A phenylalanine on one helix of YfcL, a protein from Oceanospirillales, lies in the middle of the surface this nanobody covers, with a glycine one turn along and acidic residues off to either side. All structures and binding effects here are computed, not measured, and may be mistaken.

The target: MQPPAYNKRAQQLHFTLSEMEQTAPAEQLFALGYLIPQIELVAEHADIPDDADFDQVFETWLSQVFNEDDLSQEDRDEIHSVWHQARLATPR

The starting nanobody: QVQLVETGGGSVQAGDSLTLSCAASERIPGFFFMGWYRQVPGKEREPVAALNIGSGITNYADSVEGRFTISRDNAKNTMYLRMSSLKPEDTAVYYCAALVRKSSTRIRVYWGQGTQVTVSS

Modelled complex:
Amino acid sequence: MQPPAYNKRAQQLHFTLSEMEQTAPAEQLFALGYLIPQIELVAEHADIPDDADFDQVFETWLSQVFNEDDLSQEDRDEIHSVWHQARLATPR
Amino acid sequence: QVQLVETGGGSVQAGDSLTLSCAASERIPGFFFMGWYRQVPGKEREPVAALNIGSGITNYADSVEGRFTISRDNAKNTMYLRMSSLKPEDTAVYYCAALVRKSSTRIRVYWGQGTQVTVSS
């Protein structure tokens, strides 16, 4: 049985974020600390259709959980910025 | 609801050392990230030090690197910030934060209430 395509995308994004963490400025550390495990948990445990676009699924997930978390607007902006940077650095 | 409690703040002179502690009010099954932040009145909260629990990677703001050390005690579920060579510019309210697994798919942030550090010339 082959793994769903979204697993490969999630692993690539996770790797990119982990590389970014090694040289990240202090301002990005919270966002990286949020994104790295969150990508892993969503990819492993969320109910994702096999043919889904992981990036879109994850962005929808972030919007939903941001309404439930006690995150400042500055933290939310940094999380989105780091996420976008990782996506651009991770070719499809 | 989990609460983080900072202790160890106080007033010291420039050049002194101080260690801050951050303890969770109840057992938390897993931390992903722990960090220290500080805020001077009228300014935005800024990062000081961070620890990624999984990778073990630590990072520091440029202004404190070489002087401050973040660490944790796994047995006590407690995080520390050892501050040495303190300067008046380190005067701030210090907050700890933790990112914790709350469910199979969810991560939650918890913030402490803050502890004052005052460094006199």

Numbering runs sequentially along each chain, not by an antibody scheme. Changes are always in the binder, and three-letter residues are the target's unless assigned to the binder. The central phenylalanine is Phe30 and the glycine is Gly33. The starting nanobody is our first working design.

## Trial 1: All three loops

We begin with F33Y+S55T+R106H+V109L. The binder's Phe33 lies on Leu29, Phe30 and Gly33, and its Ser55 grazes Glu21. Its Arg106 rests on Trp61 and Val65 and pairs with Glu68, while its Val109 meets Phe30 and Leu71.

These changes are predicted to make the binder far inferior to the working design. No reliable complex emerges. Histidine, short and mostly neutral, is a poor substitute in a salt bridge, but any of the four could be responsible.

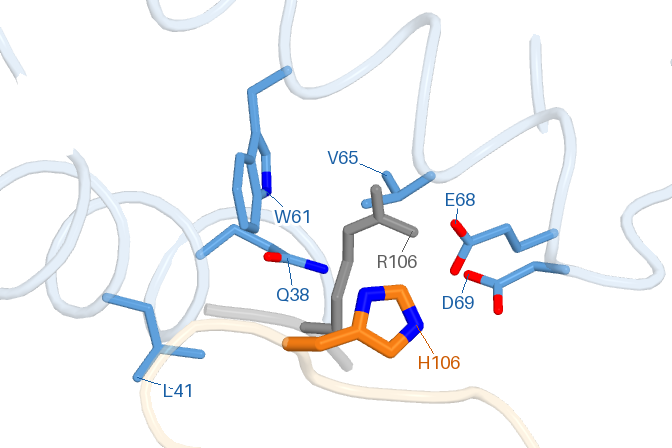
R106H near Trp61, Val65 and Glu68, with the old side chain gray, the new one orange and target residues blue. Dashes in these pictures mark polar contacts in a single prediction; the text counts only contacts that most of the models share.

## Trial 2: The CDR3 arginines

R106V+R108G replaces the arginine paired with Glu68 and a second that hydrogen-bonds to that residue's backbone.

Were the binder to take these on, the expected result would be a loss of binding. The valine keeps only Val65, and the glycine makes no lasting contact. The binder's Lys102 picks up a salt bridge to Asp69, apparently too little to replace two long, positive side chains at this acidic patch.

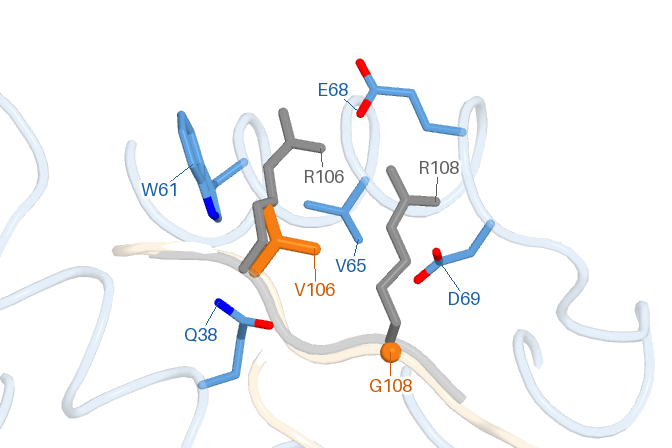
R106V+R108G beside Trp61, Val65, Glu68 and Asp69.

## Trial 3: Branched side chains in CDR3

In I107L+V109T, the outgoing isoleucine sits against Gln38 and bonds to it through its own backbone. The valine touches Phe30 and Leu71.

The pair probably leaves the binder holding less tightly, by the prediction. The leucine reaches Pro37, Gln38 and Leu41 but lacks the backbone bond. The threonine keeps the valine's partners and adds hydrogen bonds to Asp69. However, the binder's Leu99 comes off Phe30 and Gly33, and its Pro47 off Ala26, so peripheral gains may cost packing at the center.

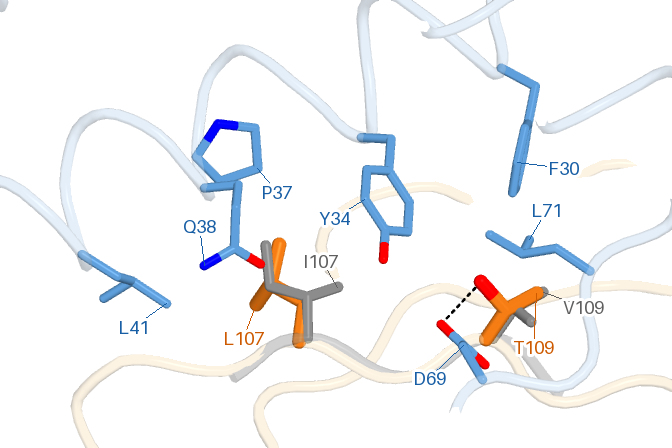
I107L+V109T among Phe30, Pro37, Gln38, Leu41 and Asp69.

## Trial 4: Positions 50 and 105

A50I+T105N alters a CDR2 alanine lying against Leu29 and a CDR3 threonine that touches His45 and Ala46, its backbone bonded to Gln38.

Incorporating both is predicted to reduce affinity sharply. The binder finds no convincing placement. Isoleucine may be too bulky against Leu29, though the asparagine could equally be at fault.

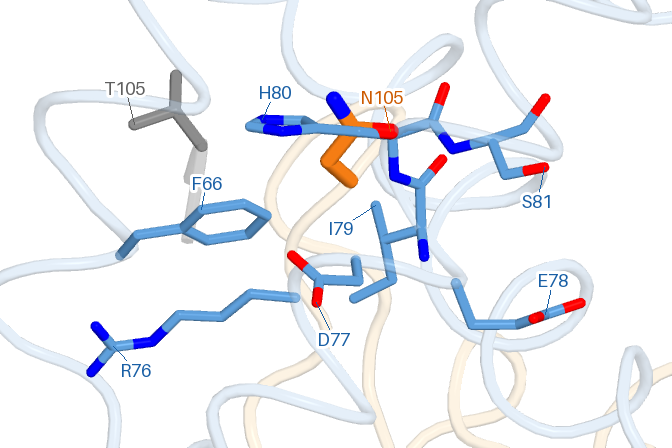
T105N, laid onto the earlier design's pose, with Phe66 and Arg76 through Ser81 drawn.

## Trial 5: Around the rim

Next is G30N+I57L+S104P+V109S. The binder's Gly30 has no regular partner, its Ile57 touches Glu21, its Ser104 touches His45, and its Val109 covers Phe30 and Leu71.

In modelled binding, this set makes the binder superior, and it becomes the working design. The leucine spans Glu21 and Gln22, the proline stays on His45, the serine keeps only Phe30, and the asparagine remains free. Proline may stiffen CDR3 and leucine may cover the helix better, but their contributions cannot be separated.

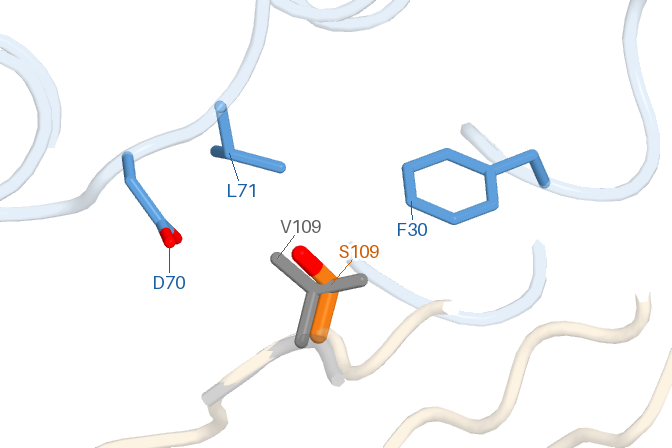
V109S beside Phe30, Asp70 and Leu71.

## Trial 6: Aromatic exchanges

F32L+F33Y+L57F+R106H alters the binder's Phe32, on Pro37 and Leu41, its Phe33, over Leu29, Phe30 and Gly33, and its Leu57, on Glu21 and Gln22. It also replaces the arginine at 106, now paired with both Glu68 and Asp69.

With these, the computed result would be a severe loss of binding. No dependable pose is found. F33Y and R106H recur from trial 1, so a hydroxyl on a nonpolar patch and a lost charge are both suspects.

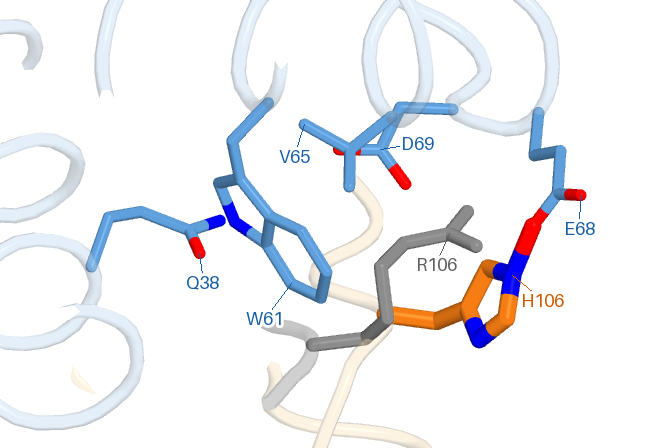
R106H beside Trp61, Val65, Glu68 and Asp69.

## Trial 7: Neighbors in CDR3

I107G+R108H concerns an isoleucine now nestled among Tyr34, Pro37, Gln38 and Leu41, and an arginine paired with Asp69.

The binder is expected to hold on far less tightly, and it has no trustworthy pose. Glycine removes the packing side chain and loosens the loop, while histidine likely forfeits the salt bridge.

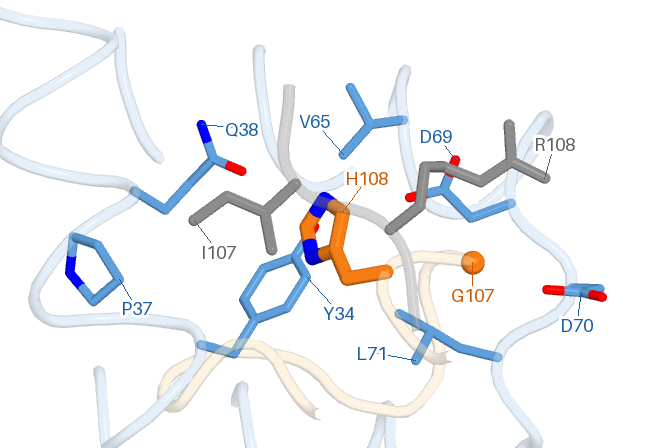
I107G+R108H, laid onto the earlier design's pose, with Tyr34, Pro37, Gln38 and Asp69.

## Trial 8: CDR2 and CDR3

In N59F+R101I+R106H+I107G, the binder's Asn59 touches Leu29 and bonds to the backbone of Ala24, and its Arg101 contacts Leu41 and His45. Positions 106 and 107 meet the acidic patch and the surface around Gln38, respectively.

Incorporating all four should greatly reduce predicted affinity. The complex is left uncertain, plausibly because several polar links and a hydrophobic anchor disappear together.

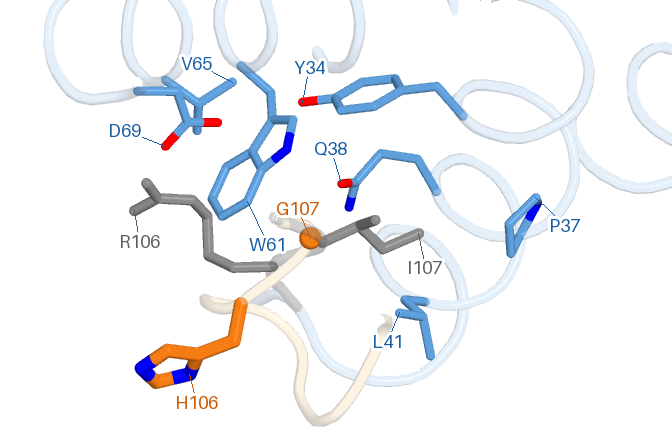
R106H+I107G, laid onto the earlier design's pose, with Gln38, Leu41, Trp61 and Asp69.

## Trial 9: Over the glycine

F33W+L99I changes two binder residues that share Phe30 and Gly33. The phenylalanine also touches Leu29, and the leucine Tyr34.

The pair is predicted to improve on the working design, and takes its place. Both new residues keep those partners, and the tryptophan adds a hydrogen bond to the backbone of Leu29. Gly33, having no side chain, probably leaves room for a broad ring to approach the helix. The binder's Ser109 gains hydrogen bonds to Asp69, although some packing on Leu41 and Glu27 is lost. Neither change is tested alone.

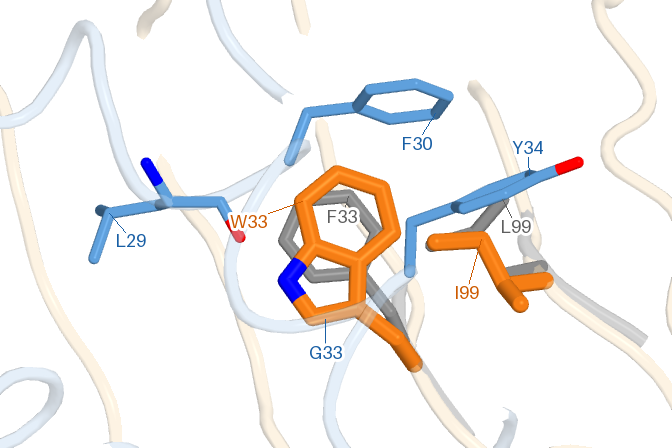
F33W+L99I against Leu29, Phe30, Gly33 and Tyr34.

## Trial 10: Four new rings

N52Y+I99W+I107H+S109H replaces the binder's Asn52, bonded to Glu21, its Ile99, over Gly33, and its Ile107, on Pro37, Gln38 and Leu41. Its Ser109 touches Phe30 and Tyr34 and bonds to Asp69.

Were the binder to adopt these, a major loss of binding would be expected. No clear pose results, and so much added bulk may simply not fit.

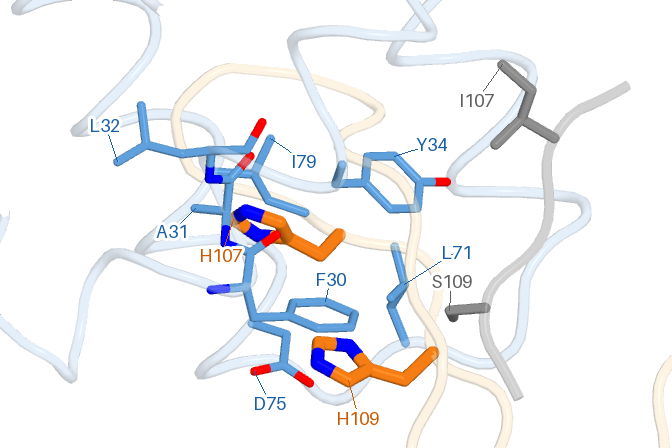
I107H+S109H, laid onto the earlier design's pose, with Phe30, Tyr34 and Leu71.

## Trial 11: CDR1 and CDR3

W33V+P104Y+I107Q+R108H changes the tryptophan over Gly33, a proline now just brushing Leu41, the isoleucine against Gln38, and an arginine now paired with Glu68.

Modelled binding is much weaker, with no credible complex. Valine cannot supply the tryptophan's surface or its hydrogen bond, which is one possible cause among several.

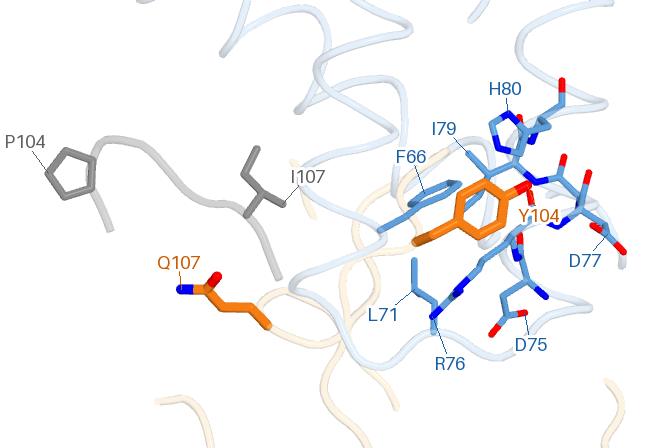
I107Q+P104Y, laid onto the earlier design's pose, with Phe66, Leu71 and Asp75 through His80.

## Trial 12: Like for like

S55T+L57I+I99L+R108K is chemically conservative. The binder's Ser55 has no steady partner, and its Leu57 lies on Glu21 and Gln22. Its Ile99 lies on Phe30, Gly33 and Tyr34, and its Arg108 on Glu68 and Asp69.

Incorporating these is computed to cut affinity steeply. No pose is well supported, which suggests that shape matters even when charge and hydrophobicity are preserved.

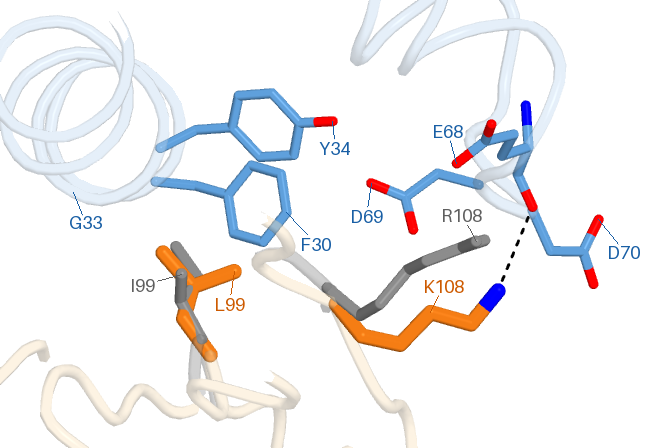
I99L+R108K with Phe30, Gly33, Tyr34, Glu68 and Asp69.

## Trial 13: Positions 99 and 108

I99L+R108K takes just two of those changes, at the isoleucine over Gly33 and the arginine paired with Glu68.

This variant is also predicted to be far inferior, again without a firm pose, so the CDR2 changes are not needed for the drop. Lysine lacks arginine's broad hydrogen-bonding head, and leucine branches farther from the backbone than isoleucine. Either could matter.

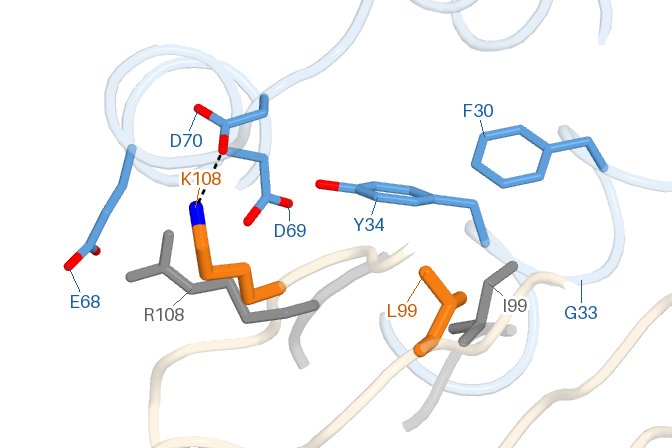
I99L+R108K beside Phe30, Tyr34, Glu68 and Asp69.

## Trial 14: Acids in CDR1

F32D+W33E+N52S+R101W replaces the binder's rings on Pro37 and Gly33, its asparagine bonded to Glu21, and an arginine that now hardly reaches Leu41.

The expected result would be a large loss of binding. No placement is convincing. Burying two carboxylates on a nonpolar surface with acidic surroundings is likely to be costly.

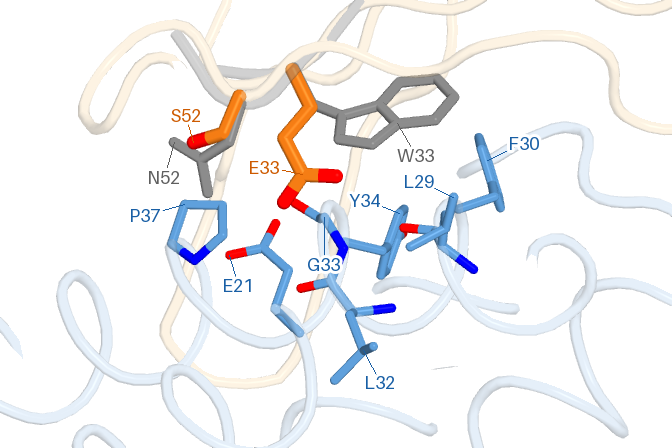
W33E+N52S, laid onto the earlier design's pose, with Glu21, Leu29, Phe30 and Gly33.

## Trial 15: Resizing side chains

N59Q+I99V+I107Y+S109F alters the asparagine on Leu29, the isoleucines over Gly33 and Gln38, and the serine bonded to Asp69.

The prediction has the binder holding far less tightly, in no well-defined pose. Valine may underfill the center, while the two rings may crowd CDR3.

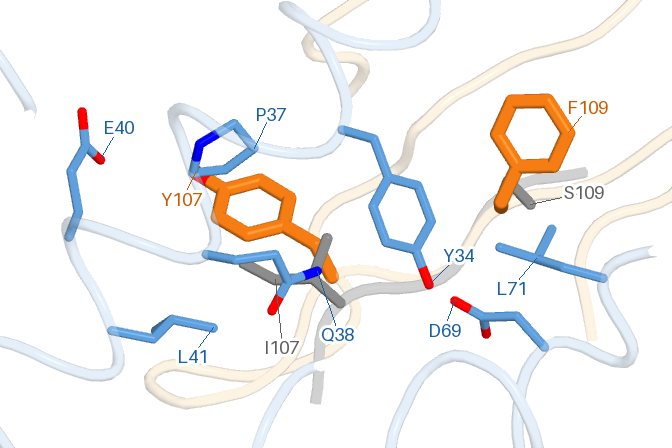
I107Y+S109F among Tyr34, Pro37, Gln38, Leu41 and Asp69.

## Trial 16: Positions 99 and 102

I99L+K102R pairs a change at the isoleucine on Phe30, Gly33 and Tyr34 with one at a lysine that has no persistent target contact.

Incorporating them is predicted to lower affinity greatly, and no reliable pose remains. Suspicion falls on I99L, which is shared with trials 12 and 13. Leucine served while the binder had Phe33, so it may fit poorly alongside Trp33, though K102R is not excluded.

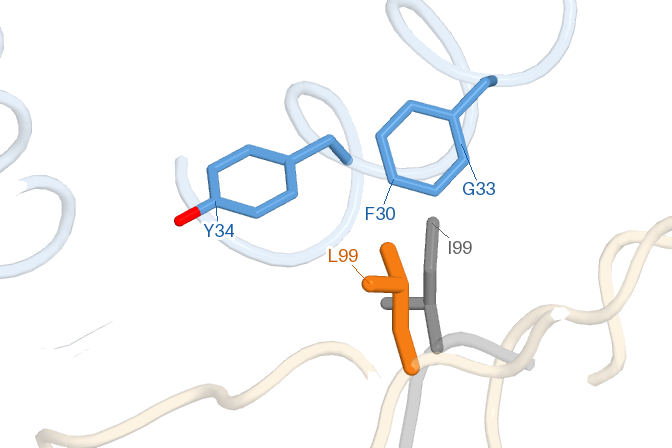
I99L against Phe30, Gly33 and Tyr34.

## What the target asks for

The best design is that of trial 9, carrying G30N+F33W+I57L+L99I+S104P+V109S. It is predicted to bind far better than the start, with moderate confidence in its interface.

Its sequence: QVQLVETGGGSVQAGDSLTLSCAASERIPNFFWMGWYRQVPGKEREPVAALNIGSGLTNYADSVEGRFTISRDNAKNTMYLRMSSLKPEDTAVYYCAAIVRKSPTRIRSYWGQGTQVTVSS

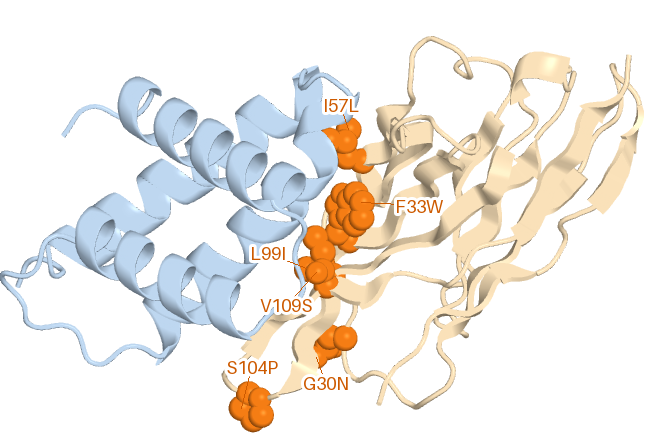
The final complex, with the target pale blue, the binder pale orange and side chains that differ from the start as orange spheres.

The predictions favor close nonpolar cover of the target's Leu29, Phe30, Gly33 and Tyr34, with tryptophan at binder position 33 and isoleucine at 99 kept as a pair. They favor the binder's Phe32 on Pro37 and its Ile107 on Pro37, Gln38 and Leu41, while its framework Trp111 adds to the cover of Phe30.

Around that core, they favor arginines at 106 and 108 facing Glu68, and a small hydrogen-bonding serine at 109 beside Asp69. The binder's Asn52 and Leu57 hold the Glu21 edge, and its framework Arg45 pairs with Asp75.

They disfavor variants that remove the CDR3 arginines at 106 and 108, put acids or small residues at 33, or add bulk at 50, 107 or 109. Every change came with others, so these preferences are inferences from combinations.